A binder that lies against a helical surface must solve two chemical problems together: covering nonpolar side chains, and giving nearby polar groups partners to replace the water they lose. Here that surface belonged to an NAD(P)H-binding protein from an unclassified Arsenophonus, and it mixed methionine, cysteine and leucine with arginine, histidine and threonine.

Target sequence: MKNTLADISNNSITFNTIGGKSADLTGNLNIIKSAETLNMRRLLLVTSVGCGDSWKYLSSKAKALFGMSIRHKSMVECCLKTSSLDYTILQPGGLLNLPATGNHQRIQLPQIGLVIRQDITIELSNITENKLTYQQTYTVIDPNLSFNMK

Starting minibinder, 73 residues: MSKEMKKKILKLLRALEKAMEKLKKDGNYDLYDEAEDAFDELLEAAAGGYDDPGVQKAIERAKKLLKKFEKSQ

Folding the sequences together gives this model.
């Protein structure tokens, strides 16, 4: 998913840091501070597998190629977890650009997998006002997808 | 881990991240590798991967690295 536009209507913000480059760290940290200052309650953050507890599942090749980006996303997660916001963090697996199927699953255990980019957008809609997801971090994968990459 | 401790760890992570950028730009790859290890250990601590002594060890490693970095400037 490209960086999602911040949706600040009705006290909610959604943003996606997966595609971020080096400049996104400071900007994303400032978004969290601004949301607190403006008394916005809800923040949905999309990062990636490899953040936080899932770092250990990354191969050495993945760490070499994406490690700094994932480290920056993990800092944003840490900042959000220290905030006053009602956050939910989604850590999607590898993103595929396929038509949405809705077959994705939101799970709490870190897991390697794939997921359709548009299904993450659907999941963000599903959880925006779901209080059971407040203060939670989830891996999002589609168990029907596999790493059959040439 | 308390929110106060996580905020302390975040400040150290930010300082380490800035140190890593400078060390890479300067070509000091030996100290960069040390900073990277300290950063990753501290992130693991923030994510709940260590008991209390492990968290404190990660914090002290980060502080030692930042002192070493400051002396190198």
């Amino acid at each position: 998913m490209k960086n999602t536009l911040a949706d600040i209507s009705n006290n909610s913000i959604t943003f996606n840091t997966i595609g971020g480059k080096s400049a996104d760290l400071t900007g994303n940290l400032n978004i969290i501070k601004s949301a607190e200052t403006l008394n916005m309650r809800r923040l949905l953050l999309v990062t990636s597998v490899g953040c936080g507890d899932s770092w250990k599942y990354l191969s050495s090749k993945a760490k070499a190629l994406f490690g700094m980006s994932i480290r920056h996303k993990s800092m944003v997660e840490c900042c959000l977890k220290t905030s006053s916001l009602d956050y939910t963090i989604l850590q999607p697996g590898g993103l595929l650009n396929l038509p949405a199927t809705g077959n994705h699953q939101r799970i709490q255990l870190p897991q390697i997998g794939l997921v359709i980019r548009q299904d993450i957008t659907i999941e963000l809609s599903n959880i925006t006002e779901n209080k059971l997801t407040y203060q939670q971090t989830y891996t999002v994968i589609d168990p029907n997808l596999s790493f059959n990459m040439k | 881990m308390s929110k106060e401790m996580k905020k302390k760890i975040l400040k150290l992570l930010r300082a380490l991240e800035k140190a890593m950028e400078k060390l890479k730009k300067d070509g000091n790859y030996d100290l960069y590798d040390e900073a990277e290890d300290a950063f990753d250990e501290l992130l693991e601590a923030a994510a709940g991967g260590y008991d209390d002594p492990g968290v404190q060890k990660a914090i002290e490693r980060a502080k030692k690295l930042l002192k070493k970095f400051e002396k190198s400037q």

Every structure and binding effect below was computed, and none was measured. Each mutant was made from the running best binder, initially the starting design.

## Mutant 1: position 35

Alanine 35, in the binder's second helix and without steady target contact, was changed to valine. The predicted effect on binding was unfavorable. Valine made no steady contact either. Binder Lys3 gained packing against target Thr82, but binder Glu17 lost packing against target His72 and Met75, suggesting an indirect effect on how the helices sat.

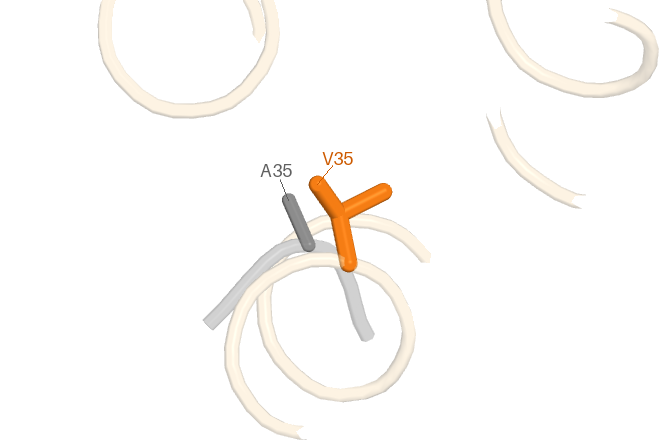
Alanine 35 (gray) to valine (orange), with no target residue (blue in other close-ups) near enough to draw. The close-ups each come from a single predicted structure, whose polar contacts are dashed; the text goes by what most predictions agree on, which may be fewer bonds.

## Mutant 2: positions 10, 14 and 47

Leucine 10 to tryptophan, arginine 14 to serine and alanine 47 to leucine came together. Leu10 had covered target Cys78 and Cys79, Arg14 had touched target Leu25 and Met75 and hydrogen-bonded to Thr26, and Ala47 had rested on target Gly52 and Asp53. The running best was predicted to remain by far the better binder. The mutant could not be placed reliably. Crowding was plausible, but no single substitution could be blamed.

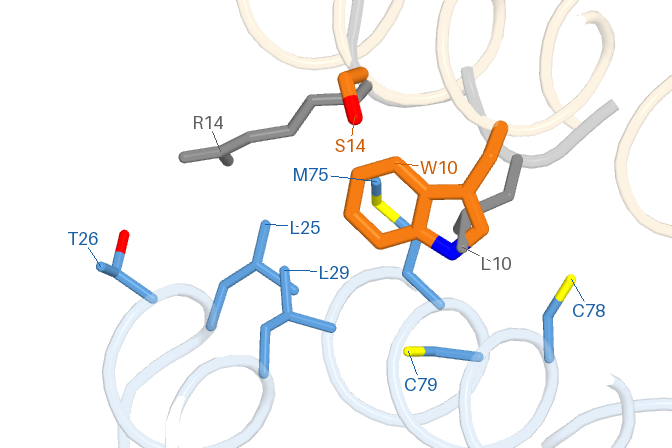
Leucine 10 to tryptophan and arginine 14 to serine, near target Leu25, Thr26, Met75, Cys78 and Cys79.

## Mutant 3: positions 14, 32 and 36

This mutant combined arginine 14 to asparagine, tyrosine 32 to tryptophan and glutamate 36 to arginine. Arg14 had the contacts just described, Tyr32 had grazed target Met68, and Glu36 had formed a salt bridge with target Arg71. Relative to the running best, the set greatly weakened the predicted association. No dependable binding geometry emerged. Placing a positive charge opposite target Arg71 may have contributed.

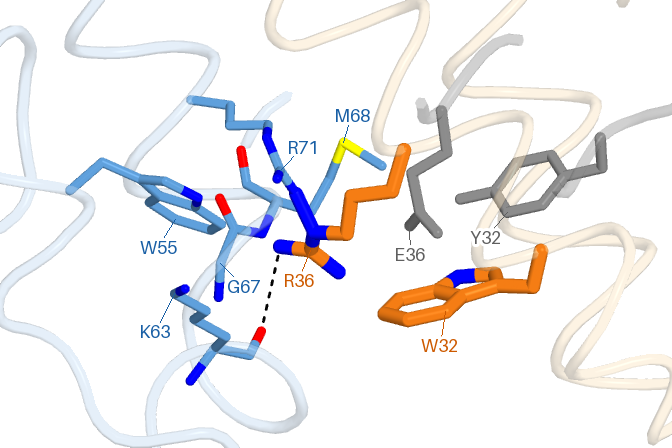
Glutamate 36 to arginine and tyrosine 32 to tryptophan, near target Trp55, Met68 and Arg71.

## Mutant 4: position 43

Leucine 43, lying against target Ser74, was changed to tyrosine. The prediction was strongly unfavorable, with no trustworthy placement. A long, hydroxyl-tipped ring probably did not fit the space that leucine occupied.

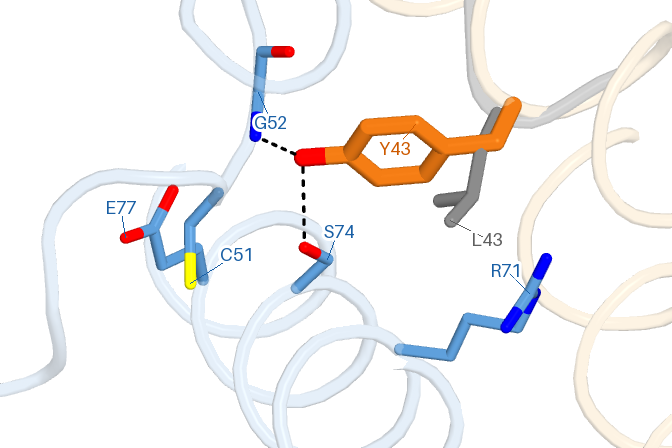
Leucine 43 to tyrosine, near target Gly52, Arg71, Ser74 and Glu77.

## Mutant 5: positions 3, 39 and 43

Lysine 3 to glutamate accompanied phenylalanine 39 to tryptophan and leucine 43 to methionine. Lys3 had hydrogen-bonded to the backbone of target Ser83, Phe39 had covered target Arg71 and Met75, and Leu43 had met target Ser74. The running best was expected to bind far better. The mutant's position was uncertain, and the effects of charge reversal and altered packing could not be separated.

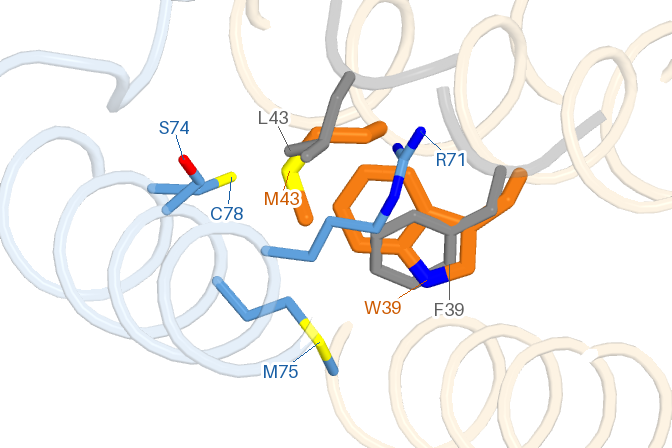
Leucine 43 to methionine and phenylalanine 39 to tryptophan, near target Arg71, Ser74, Met75 and Cys78.

## Mutant 6: position 3

Lysine 3, the partner of target Ser83, was changed to glutamine alone. This weakened the modelled association. Gln3 leaned on target Thr82 without the backbone hydrogen bond. Binder Lys7 lost its packing on Thr82, although binder Leu13 reached target Met75. Lysine's charge may have suited the exposed carbonyl oxygens where the target helix ended.

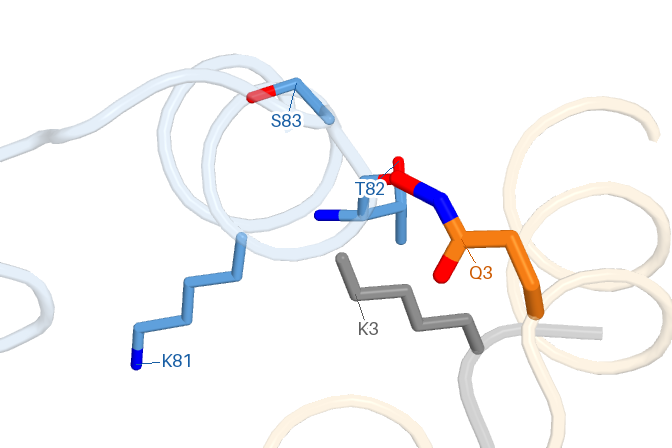
Lysine 3 to glutamine, near target Lys81, Thr82 and Ser83.

## Mutant 7: position 20

Methionine 20, which only brushed target Met68, was changed to tyrosine. The computed effect was unfavorable. The ring did settle against Met68, but binder Leu10 lost target Cys78 and binder Glu17 lost target Met75. A gain at the edge apparently cost more valuable central packing.

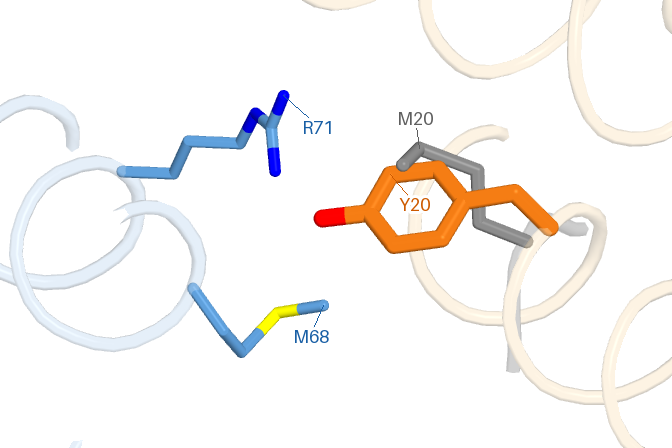
Methionine 20 to tyrosine, near target Met68 and Arg71.

## Mutant 8: position 39

Phenylalanine 39, resting on target Arg71 and Met75, was changed to leucine. The running best remained much the better predicted binder, and no convincing complex was found for the mutant. Hydrophobicity alone seemed insufficient, perhaps because a flat ring lies better against arginine and methionine.

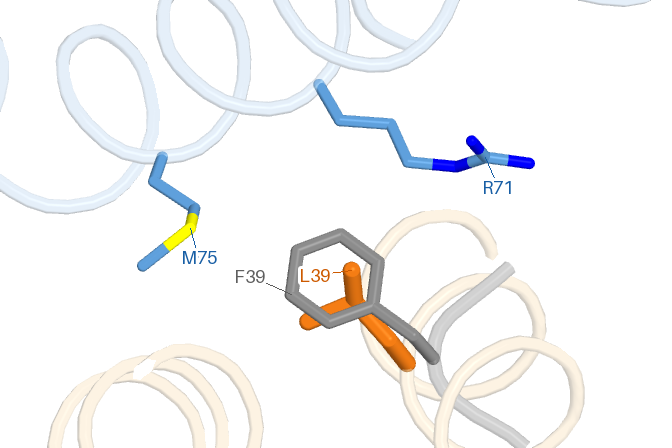
Phenylalanine 39 to leucine, near target Arg71 and Met75.

## Mutant 9: position 14

Arginine 14, which touched target Leu25 and Met75 and hydrogen-bonded to Thr26, was changed to leucine. Relative to the running best, this strengthened the predicted association, and it was carried forward. Leu14 kept only the Met75 contact, while binder Met20 settled onto target Met68. A compact nonpolar side chain probably suited this greasy patch well enough to outweigh the lost hydrogen bond.

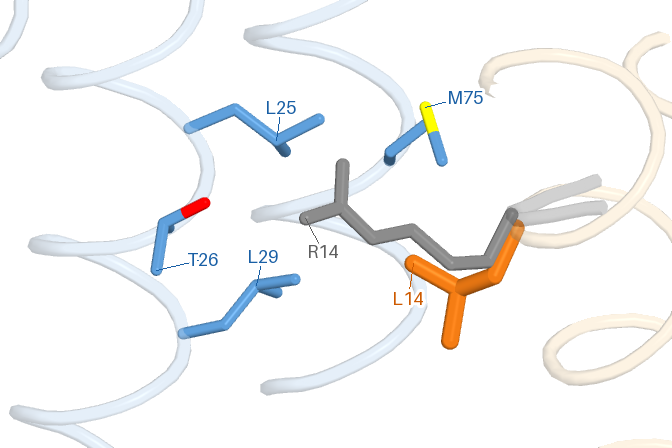
Arginine 14 to leucine, near target Leu25, Thr26, Leu29 and Met75.

## Mutant 10: positions 7, 17 and 39

The substitutions were lysine 7 to arginine, glutamate 17 to proline and phenylalanine 39 to tyrosine. Lys7 had grazed target Thr82, Glu17 had touched target Leu25, Met75 and its hydrogen-bond partner His72, and Phe39 had covered target Arg71 and Met75. The prediction was highly unfavorable. The binder moved elsewhere: Arg7 brushed target Pro99, Pro17 had no steady contact, and Tyr39 met target Asn148 and hydrogen-bonded to the Ser146 backbone. Proline may have disrupted the first helix, though it was not tested alone.

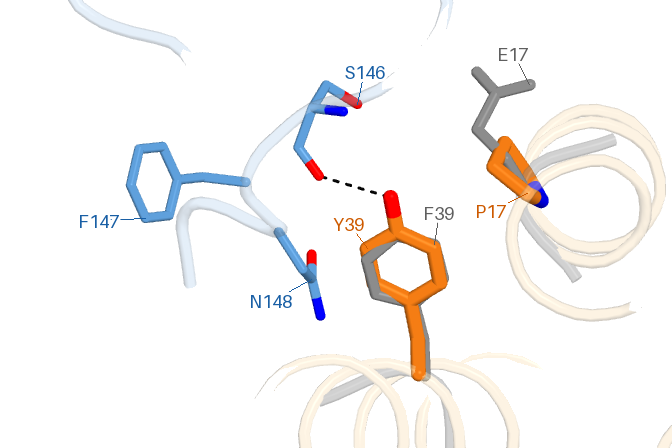
Phenylalanine 39 to tyrosine and glutamate 17 to proline, with the old binder laid onto the new pose, near target Ser146, Phe147 and Asn148.

## Mutant 11: position 13

Leucine 13, in marginal contact with target Met75, was changed to methionine. The mutant was predicted to outperform the running best, and replaced it. Met13 reached target Cys78, binder Leu10 added target Met75, and binder Leu43 added target Trp55 and Arg71, although binder Met20 lost its packing on target Met68. The flexible, unbranched chain may have let both helices seat more closely.

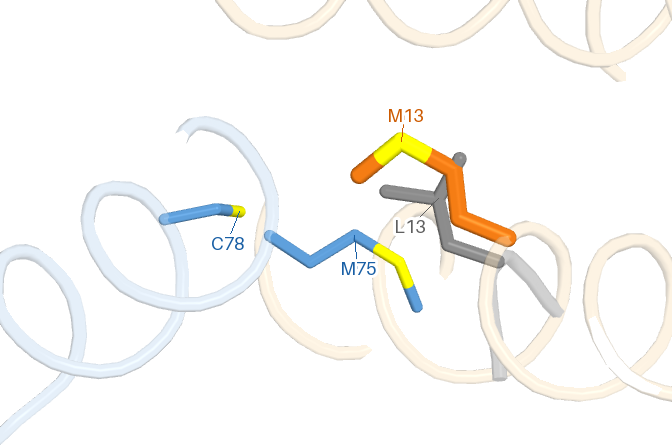
Leucine 13 to methionine, near target Met75 and Cys78.

## Mutant 12: positions 10, 32 and 47

Leucine 10 to isoleucine joined tyrosine 32 to valine and alanine 47 to proline. Leu10 had covered target Met75, Cys78 and Cys79, Tyr32 had skimmed target Met68, and Ala47 had met target Gly52 and Asp53. Together they greatly weakened the computed association. The binder shifted, leaving Ile10 with only target Met75, Val32 without steady contact and Pro47 on target Lys81 and Thr82. New contacts formed elsewhere, but binder Lys3 lost its hydrogen bond. Both altered branching and helix distortion could have contributed.

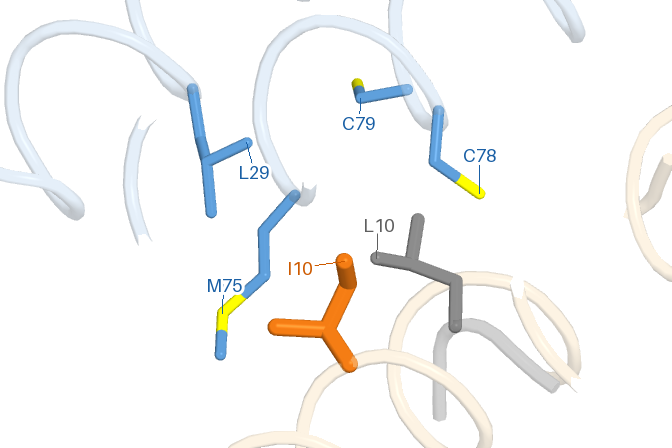
Leucine 10 to isoleucine, near target Leu29, Met75, Cys78 and Cys79.

## Mutant 13: position 10

Leucine 10, seated on target Met75, Cys78 and Cys79, was changed to glutamine. The predicted effect was strongly unfavorable, and the binder's placement became unreliable. This sulfur-rich patch probably offered an amide little in exchange for its water.

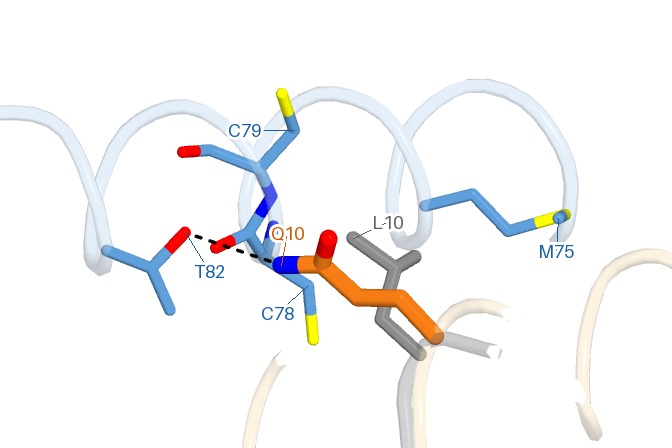
Leucine 10 to glutamine, near target Met75, Cys78, Cys79 and Thr82.

## Mutant 14: position 10

Leucine 10, on that same patch, was changed to isoleucine alone. The running best was expected to remain far the better binder. Ile10 kept both target cysteines but lost Met75. Binder Lys3, Lys7 and Met13 also lost contacts, despite gains at Leu14 and Met20. Because the two side chains are isomers, branching next to the backbone was the likely problem.

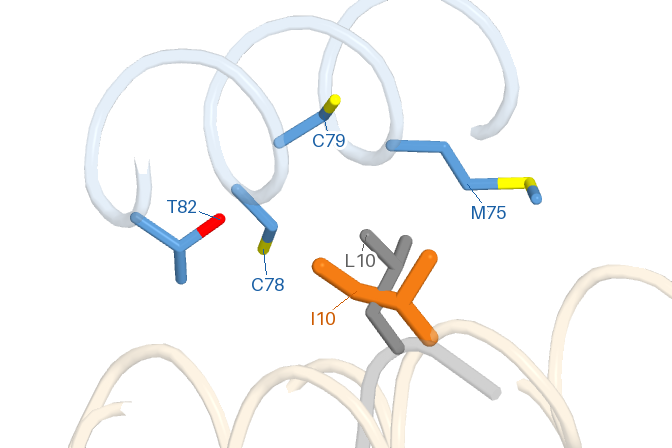
Leucine 10 to isoleucine, near target Met75, Cys78, Cys79 and Thr82.

## Mutant 15: positions 6, 17 and 49

Lysine 6 to leucine, glutamate 17 to aspartate and glycine 49 to serine came together. Lys6 had touched target Thr82, Glu17 had met target Leu25, His72 and Met75, and Gly49, in a binder loop, had no steady contact. The set strengthened the predicted association, and all three were kept. Leu6 spread across target Cys78, Lys81 and Thr82. Asp17 retained Met75 and the His72 hydrogen bond, Ser49 found no steady partner, and binder Glu21 lost a hydrogen bond to target Ser22. Broader packing by Leu6 was a plausible explanation, but no substitution was isolated.

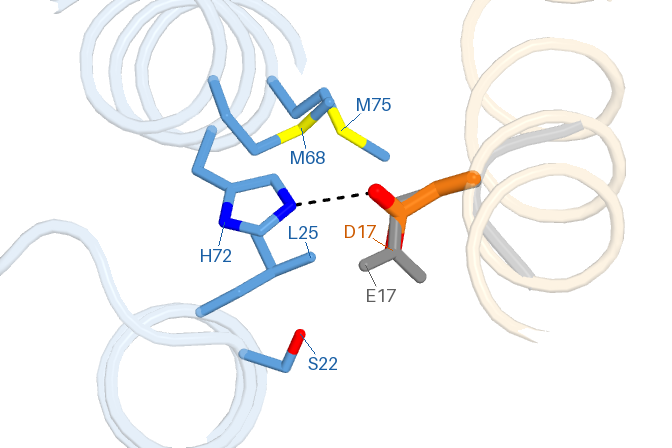
Glutamate 17 to aspartate, near target Ser22, Leu25, His72 and Met75.

## Mutant 16: position 8

Lysine 8, in the first helix and without steady target contact, was changed to glutamate. Essentially no effect was predicted, and lysine stayed. Glu8 found no partner either, which probably explained the tolerance, although binder Asp17 lost its packing on target Met75.

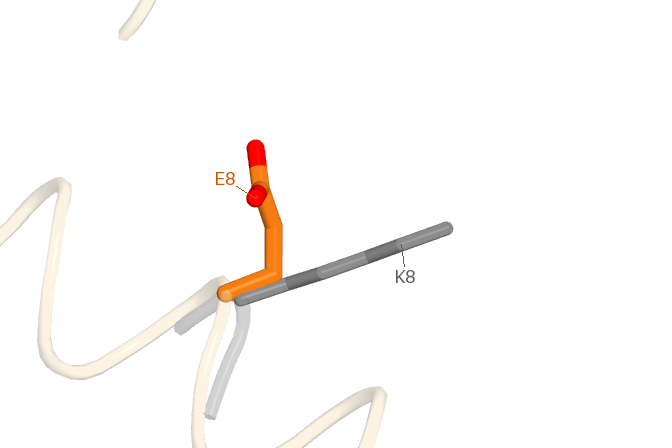
Lysine 8 to glutamate, with no target residue near enough to draw.

## Mutant 17: position 10

Leucine 10, covering target Met75, Cys78 and Cys79, was changed to phenylalanine. The mutant roughly matched the running best as a predicted binder and was not adopted. Phe10 kept those contacts and added target Leu29, while binder Leu6 lost target Cys78. The gain and loss may have cancelled.

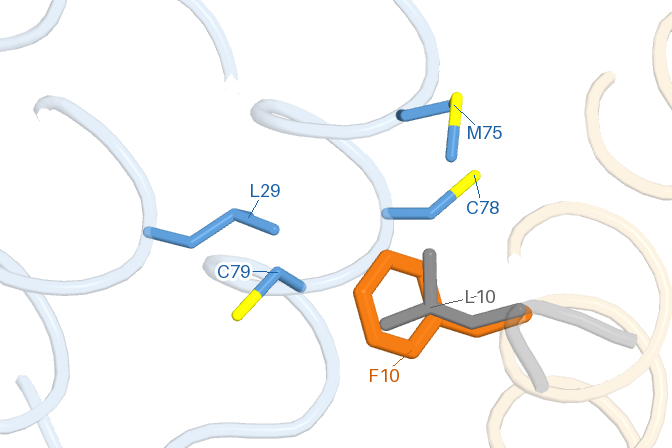
Leucine 10 to phenylalanine, near target Leu29, Met75, Cys78 and Cys79.

## Mutant 18: position 3

Lysine 3, which lay on target Thr82 and hydrogen-bonded to the Ser83 backbone, was changed to aspartate. Relative to the running best, this greatly weakened the modelled association. Asp3 only skimmed target Lys81 and Thr82, binder Leu6 lost Lys81, and binder Asp17 lost target Met75. A short carboxylate cannot donate lysine's hydrogen bond, and was probably repelled by the carbonyls at the helix end.

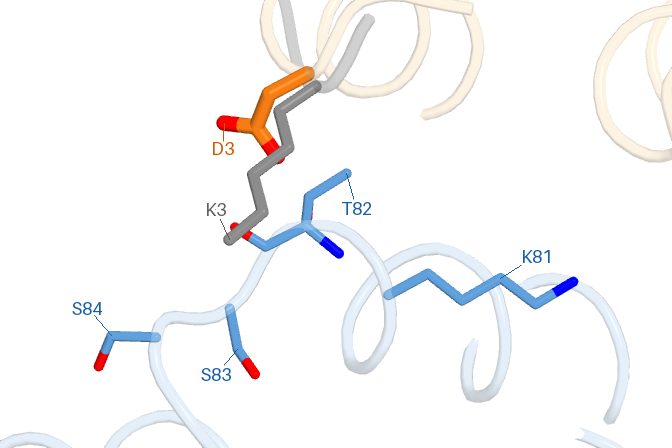
Lysine 3 to aspartate, near target Lys81, Thr82, Ser83 and Ser84.

## The resulting design

Mutant 15 was the overall best, predicted to bind far better than the start. It carried lysine 6 to leucine, leucine 13 to methionine, arginine 14 to leucine, glutamate 17 to aspartate and glycine 49 to serine.

Final sequence: MSKEMLKKILKLMLALDKAMEKLKKDGNYDLYDEAEDAFDELLEAAAGSYDDPGVQKAIERAKKLLKKFEKSQ

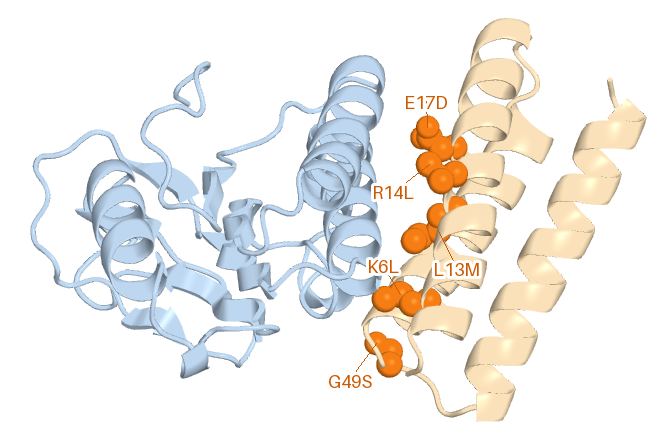
The final complex, with the target pale blue, the binder pale orange and side chains that differ from the start as orange spheres.

On the binder's first helix, the predictions favored a nonpolar stripe of Leu6, Leu10, Met13 and Leu14 over the target helix bearing Met75, Cys78 and Cys79. Position 10 accepted leucine or phenylalanine, but neither isoleucine nor glutamine. Hydrogen bonds flanked the stripe, from Lys3 to the target Ser83 backbone and from an acidic residue at 17 to target His72.

On the second helix, the favored design kept Phe39 against target Arg71 and Met75, with Glu36 and Asp40 forming salt bridges to that arginine. Binder Asp40, Leu43 and Glu44 lay against target Trp55, and small Ala47 met the target loop at Gly52 and Asp53.

The predictions argued against glutamine or aspartate at binder position 3, leucine at 39, tyrosine at 43, and added bulk at 20 or 35 that came at the expense of packing on the central target helix.